Tuning a nanobody against an anti-sigma factor antagonist

The binder covers a largely helical surface of its target, an anti-sigma factor antagonist from Actinomycetota. Hydrophobic side chains lie there among arginines, aspartates and small polar residues, next to a short stretch of loop. The binder is a nanobody that reaches this surface with its three variable loops, CDR1, CDR2 and CDR3.

Target sequence: MQLDVQRYARDTCVVLAVLGELDLAGAPRLRQSVVSETATGIRHLVLDLTAVDFIDSTGLGVVVGALRRLRAHDAELSVVCPEQRIRRVFEMCDLDRVFTLHETVDDAVSARESV

Starting nanobody: EVQLVESGGGLVQPGGSLRLSCAASGFTLDDGYPIHWVRRAPGKGEELVARIFPAADFTYYADSVKGRFTISADISKNTAYLQMNSLRVEDTAVYYCARGKVVAGPRGSGLYLDHWGQGTLVTVSS

Modelled complex:
Amino acid sequence: MQLDVQRYARDTCVVLAVLGELDLAGAPRLRQSVVSETATGIRHLVLDLTAVDFIDSTGLGVVVGALRRLRAHDAELSVVCPEQRIRRVFEMCDLDRVFTLHETVDDAVSARESV
Amino acid sequence: EVQLVESGGGLVQPGGSLRLSCAASGFTLDDGYPIHWVRRAPGKGEELVARIFPAADFTYYADSVKGRFTISADISKNTAYLQMNSLRVEDTAVYYCARGKVVAGPRGSGLYLDHWGQGTLVTVSS
Repeated sequence: MQLDVQRYARDTCVVLAVLGELDLAGAPRLRQSVVSETATGIRHLVLDLTAVDFIDSTGLGVVVGALRRLRAHDAELSVVCPEQRIRRVFEMCDLDRVFTLHETVDDAVSARESV
Repeated sequence: EVQLVESGGGLVQPGGSLRLSCAASGFTLDDGYPIHWVRRAPGKGEELVARIFPAADFTYYADSVKGRFTISADISKNTAYLQMNSLRVEDTAVYYCARGKVVAGPRGSGLYLDHWGQGTLVTVSS
């Protein structure tokens, strides 16, 4: 149940595919990946949570912290979260008003042009 | 150990102001824990007054306090605040600071208030 982060490029976006448990143990790995990507000057990061099977408040804090970091660098964050069980964590904290939660990476990449 | 310590309550006249503080220890406010202010008036149930998700700087207010109360957080001091302006007699209550916890695992999702402060009394009276 170790967290893994797989990085790949799509068009002008970088995708971080997150696999496993996004909790206290896994949060540092994702946080480091986000910090590294923002240091390269990217303008659009996609966090793909499709393969996340557990998330708690610590893991949620990393996702929210990623948004703050990217906005501080004039960059955009998109979140892919097709699993309703995981998506509901965002909804219970009213964070669906802060994030657009996409069903697929294709959707998240296509949505970039809006602003 | 997680602790929340409220302070700043007291007696105030209608129209006055108070600022409540909630000092957190055992976790940091920039984690994924929303912070709630909940009040309990004599003879009434609990009312969620305000919530902040400090990492996102996102807030919620009950209709009864909207425009009069402001919740905020200072991550560097690990402290949340409730600024209460234009106080009314009906704001008289014990005010609690509480931490929300979210989990989504194989068996489902939940949000609950897992740690509470001891409360601070606010009395609004002539």

Every structure, gain, loss and neutral effect described here is a computational estimate, not a measurement. Residues are numbered sequentially along each chain, not by an antibody scheme. Each step mutates the reference, meaning the best design so far, and is compared with it.

Step 1. Y33N and L111Y together leave predicted binding about the same, so the starting design remains the reference. In CDR1, Tyr33 rests against target Ser57, which Asn33 hardly reaches. In CDR3, Tyr111 meets target Met92 as the leucine does. Elsewhere, packing is gained at target Cys93 and lost at Val64 and Arg85. The mutations may each be harmless, or their effects may cancel.

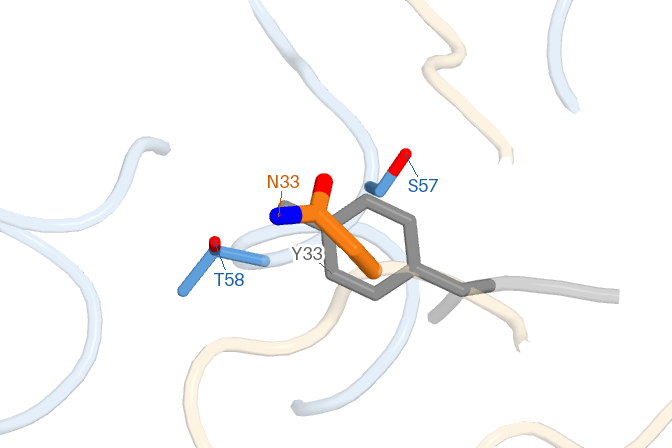
Y33N beside target Ser57 and Thr58, with the old side chain in gray, the new one in orange and target residues in blue. In every panel, a dashed line is a polar contact in that particular model; the description keeps to bonds found in a majority of the models.

Step 2. A104I is predicted to bind worse and is dropped. Ala104 in CDR3 forms a backbone-to-backbone hydrogen bond with target Ile55 and nestles against Arg85 and Ile86. The variant cannot be placed reliably, so it is only an inference that isoleucine is too bulky here.

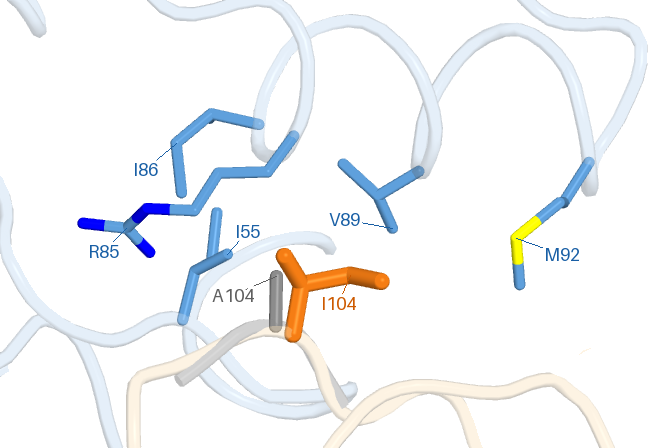
A104I among target Ile55, Arg85, Ile86 and Val89.

Step 3. V102Y brings a predicted loss, and valine stays. Val102 in CDR3 hydrogen-bonds through its backbone to target Ser57 and lies against both Ser57 and Val89. The tyrosine variant has no dependable modelled position, but a large ring may not fit where the chains approach so closely.

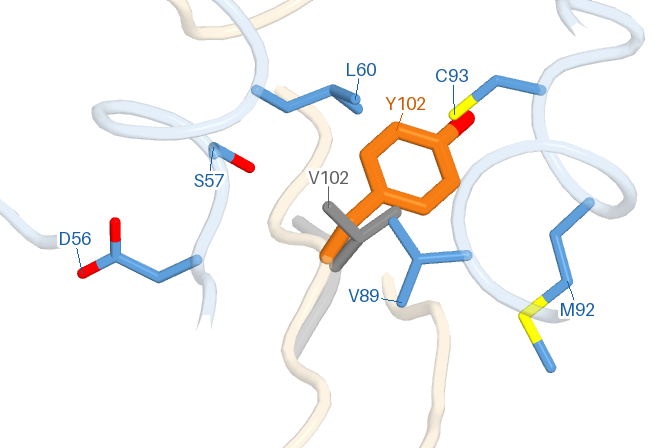
V102Y with target Ser57, Leu60, Val89 and Cys93.

Step 4. With V102E, the modelled interaction gets much weaker, and the reference is unchanged. Again the new contacts are uncertain. Glutamate would bring a charge next to target Val89 and near the acidic Asp56. Together with the tyrosine result, this suggests a site suited to a compact, nonpolar side chain.

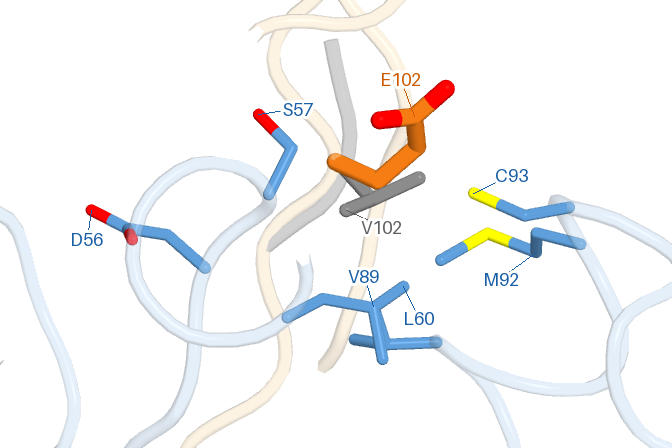
V102E with target Asp56, Ser57, Leu60 and Val89.

Step 5. S109A and G110A, both in CDR3, are predicted to stabilize the complex and enter the reference. Ser109 hydrogen-bonds to the backbone of target Arg85 and leans on Arg88, whereas Ala109 keeps only the Arg88 contact. Binder position 110 just grazes target Met92 before and after. CDR2 gains contacts with target Cys93 and Leu95 while shedding others with Val64 and Arg97. These exchanges do not clearly explain the gain. The alanines may steady the loop, but neither can be credited alone.

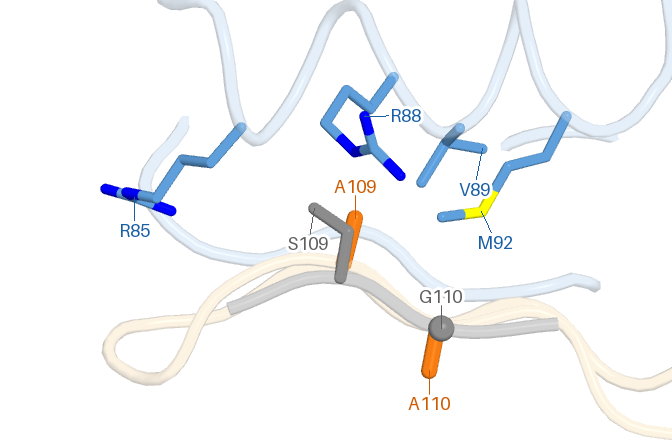
S109A and G110A near target Arg85, Arg88 and Met92.

Step 6. A104M is predicted to destabilize the complex and is set aside. Methionine touches target Phe54, Ile55, Arg85, Ile86 and Val89, a broader patch than alanine covers. However, the backbone hydrogen bond to Ile55 disappears, and binder Val103 loses contact with target Phe54. As with isoleucine, extra bulk plausibly displaces the loop, so more side-chain contact need not help.

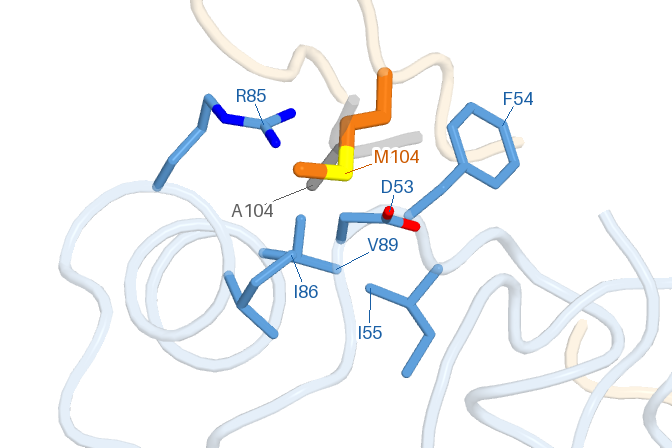
A104M among target Phe54, Ile55, Arg85, Ile86 and Val89.

Step 7. Y33V weakens the modelled interaction, so tyrosine is retained. The shorter valine gives up most of the contact with target Ser57. Asparagine does so too in step 1 without a net loss, so either L111Y compensates there or valine has a drawback of its own, perhaps its branching near the backbone.

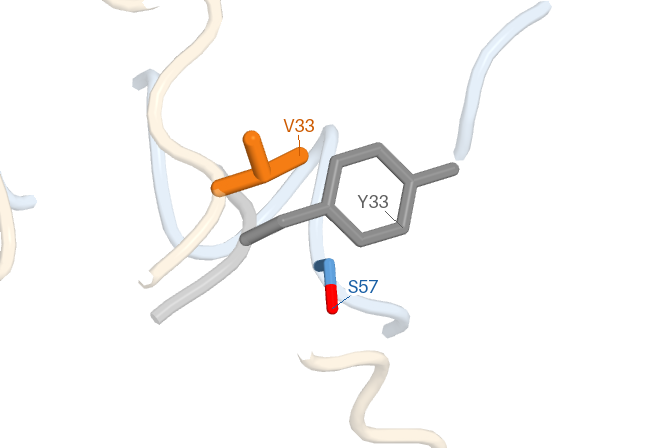
Y33V next to target Ser57.

Step 8. A110F is neutral in the prediction and is not carried forward. Like alanine, phenylalanine only brushes target Met92, while binder Arg51 loses its contact with target Cys93. This CDR3 position seems to have room for a ring but little for it to grip.

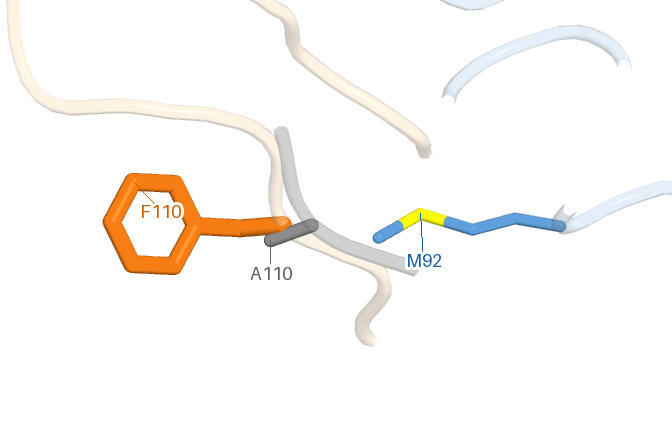
A110F next to target Met92.

Step 9. R51W and G108R together produce a large predicted loss, and both are discarded. In the reference, Arg51 in CDR2 forms a salt bridge with target Asp94 and touches Cys93, while Gly108 in CDR3 scarcely meets target Arg85. The variant's placement is uncertain. Tryptophan cannot form the salt bridge, and the new arginine could repel target Arg85, so either mutation or both may be responsible.

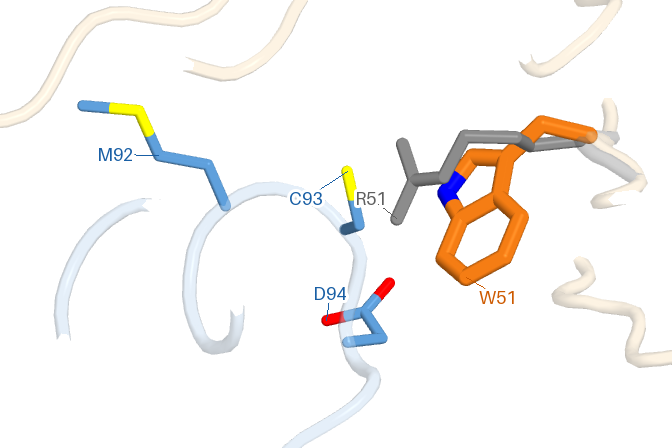
R51W, with the variant laid onto the earlier design's pose, near target Met92, Cys93 and Asp94.

Step 10. F58I produces a large predicted gain and joins the reference. Phe58 in CDR2 lies against target Leu95 and Val98, whereas Ile58 meets Asp94, Arg97 and Val98. The backbone of binder Thr59 gains a hydrogen bond to target Arg97, and binder Pro34 and Val102 now touch target Cys93 in place of binder Arg51. A smaller hydrophobic side chain may let the surrounding loops settle more snugly.

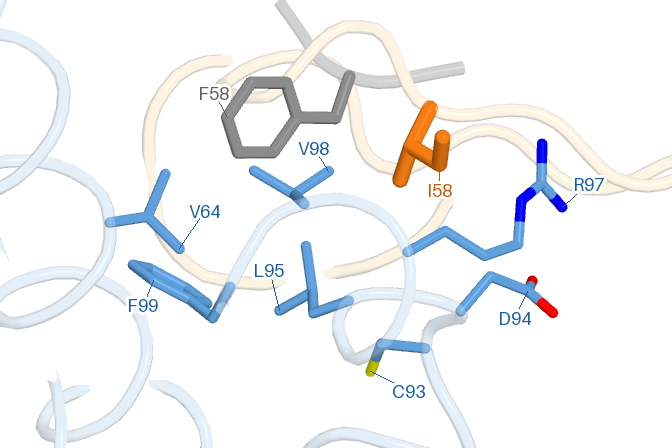
F58I with target Asp94, Leu95, Arg97 and Val98.

Step 11. P106S leaves the modelled interaction essentially unchanged, and proline stays. Either residue at this CDR3 position makes only glancing contact with target Arg85, so there is probably little to gain or lose from the swap.

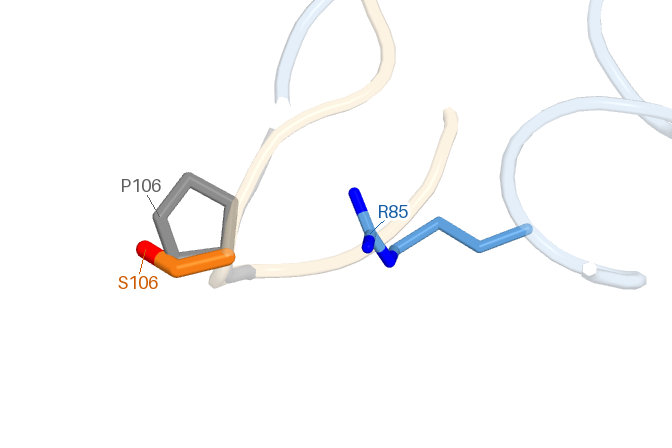
P106S next to target Arg85.

Step 12. P34L is predicted to bind better and becomes part of the reference. Leucine sits against target Cys93, as proline does, and the new contacts arise elsewhere. The backbone of binder Ala55 hydrogen-bonds to target Arg68, while binder Ile58 and Val103 reach target Leu95 and Asp56, respectively. Replacing the rigid proline in CDR1 with a larger hydrophobic residue may adjust how the whole nanobody sits.

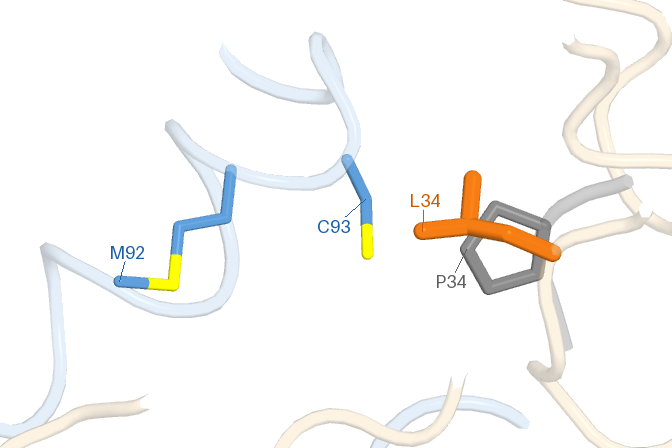
P34L beside target Met92 and Cys93.

Step 13. G100H and G105Y are predicted to destabilize the complex greatly, and neither is kept. In CDR3, position 100 stays at the fringe of target Ser57, while Tyr105 preserves the backbone hydrogen bond to target Arg85 and adds contact with Phe54. Binder Lys101 even gains a salt bridge with target Asp56, but binder Ala104 and Leu111 lose their packing against target Arg85 and Met92, respectively. The contacts do not account for so large a loss. The loop may need the flexibility of one or both glycines.

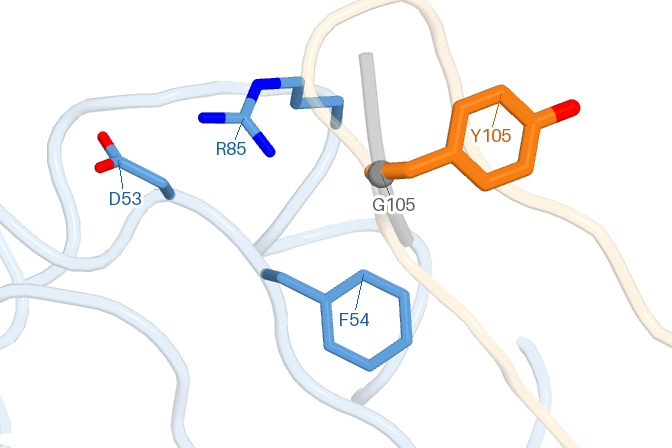
G105Y with target Asp53, Phe54 and Arg85.

Step 14. I58F, which restores the original residue, gives a predicted loss, so isoleucine remains. Both side chains now contact target Asp94, Leu95 and Val98, and binder Val102 adds contact with target Met92. These contacts leave the loss unexplained, though its direction agrees with step 10.

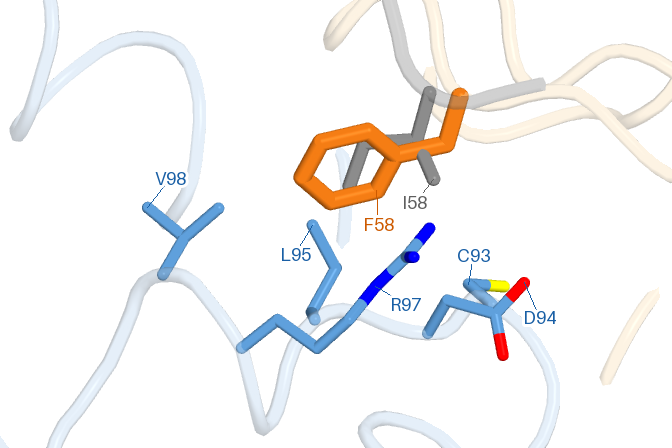
I58F beside target Asp94, Leu95 and Val98.

Step 15. With I58D, the nanobody is predicted to bind worse, and the reference stands. Aspartate forms a salt bridge with target Arg97, but it gives up Leu95 and Val98 and sits close to the negative Asp94. Repulsion and lost hydrophobic contact probably outweigh the new ion pair.

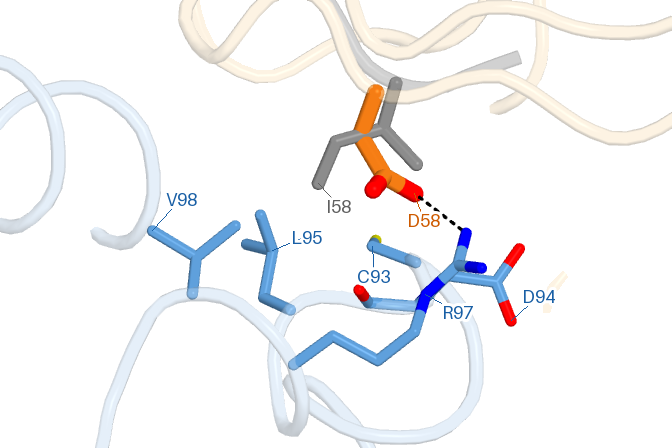
I58D among target Asp94, Leu95, Arg97 and Val98.

Step 16. G32E makes the modelled interaction far weaker and is rejected. Gly32 in CDR1 hydrogen-bonds through its backbone to target Ser57, whereas Glu32 presses against Ser57 and Thr58 without that bond. Binder Asp30 loses its salt bridge with target Arg68, and binder Tyr33 leaves target Ser57. New contacts with target Val89, Met92 and Asp94 do not make up for this, suggesting that the added side chain pushes CDR1 out of place.

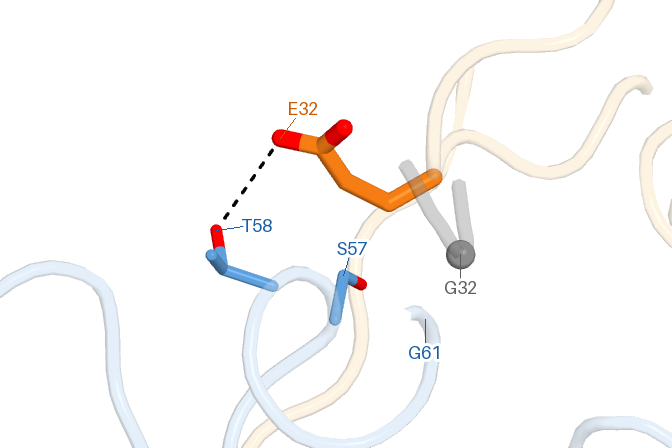
G32E near target Ser57, Thr58 and Gly61.

The best design overall is the reference established in step 12, carrying P34L, F58I, S109A and G110A. It is predicted to bind far better than the starting nanobody, and its interface is modelled with confidence.

Final nanobody: EVQLVESGGGLVQPGGSLRLSCAASGFTLDDGYLIHWVRRAPGKGEELVARIFPAADITYYADSVKGRFTISADISKNTAYLQMNSLRVEDTAVYYCARGKVVAGPRGAALYLDHWGQGTLVTVSS

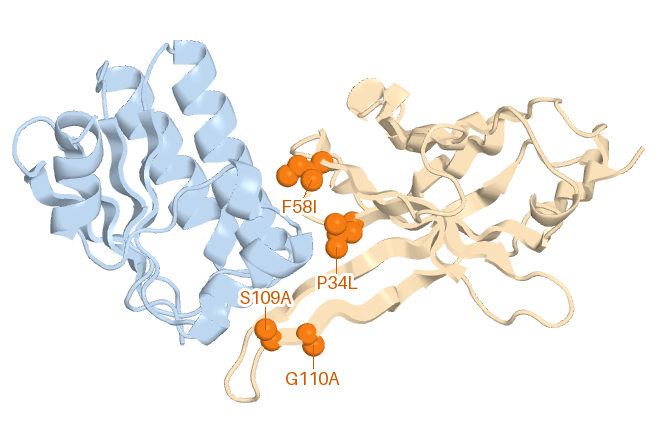
The final complex, with the target in pale blue, the binder in pale orange and the side chains that differ from the start as orange spheres.

For this target, the predictions favor a binder whose backbone comes close enough to hydrogen-bond: Gly32 and Val102 with target Ser57, Ala104 with target Ile55, and Gly105 with target Arg85. On the binder, that points to glycine at 32, a compact nonpolar residue at 102 and alanine at 104, with the glycines at 100 and 105 best left in place.

They also favor well-fitted hydrophobic side chains over the helical surface. Binder Leu34 meets target Cys93, and binder Ile58 covers target Leu95 and Val98. Binder Phe53, never varied, lies across target Leu60, Val64, Cys93 and Leu95. The binder's alanines at 109 and 110 are favored as a pair, and its Tyr33 rests on target Ser57. Charges are matched by binder Arg51 with target Asp94 and binder Asp30 with target Arg68, though neither pairing is tested alone.

The predictions argue against added bulk where the binder's backbone meets the target, acidic residues at binder positions 32, 58 and 102, phenylalanine at 58 and valine at 33.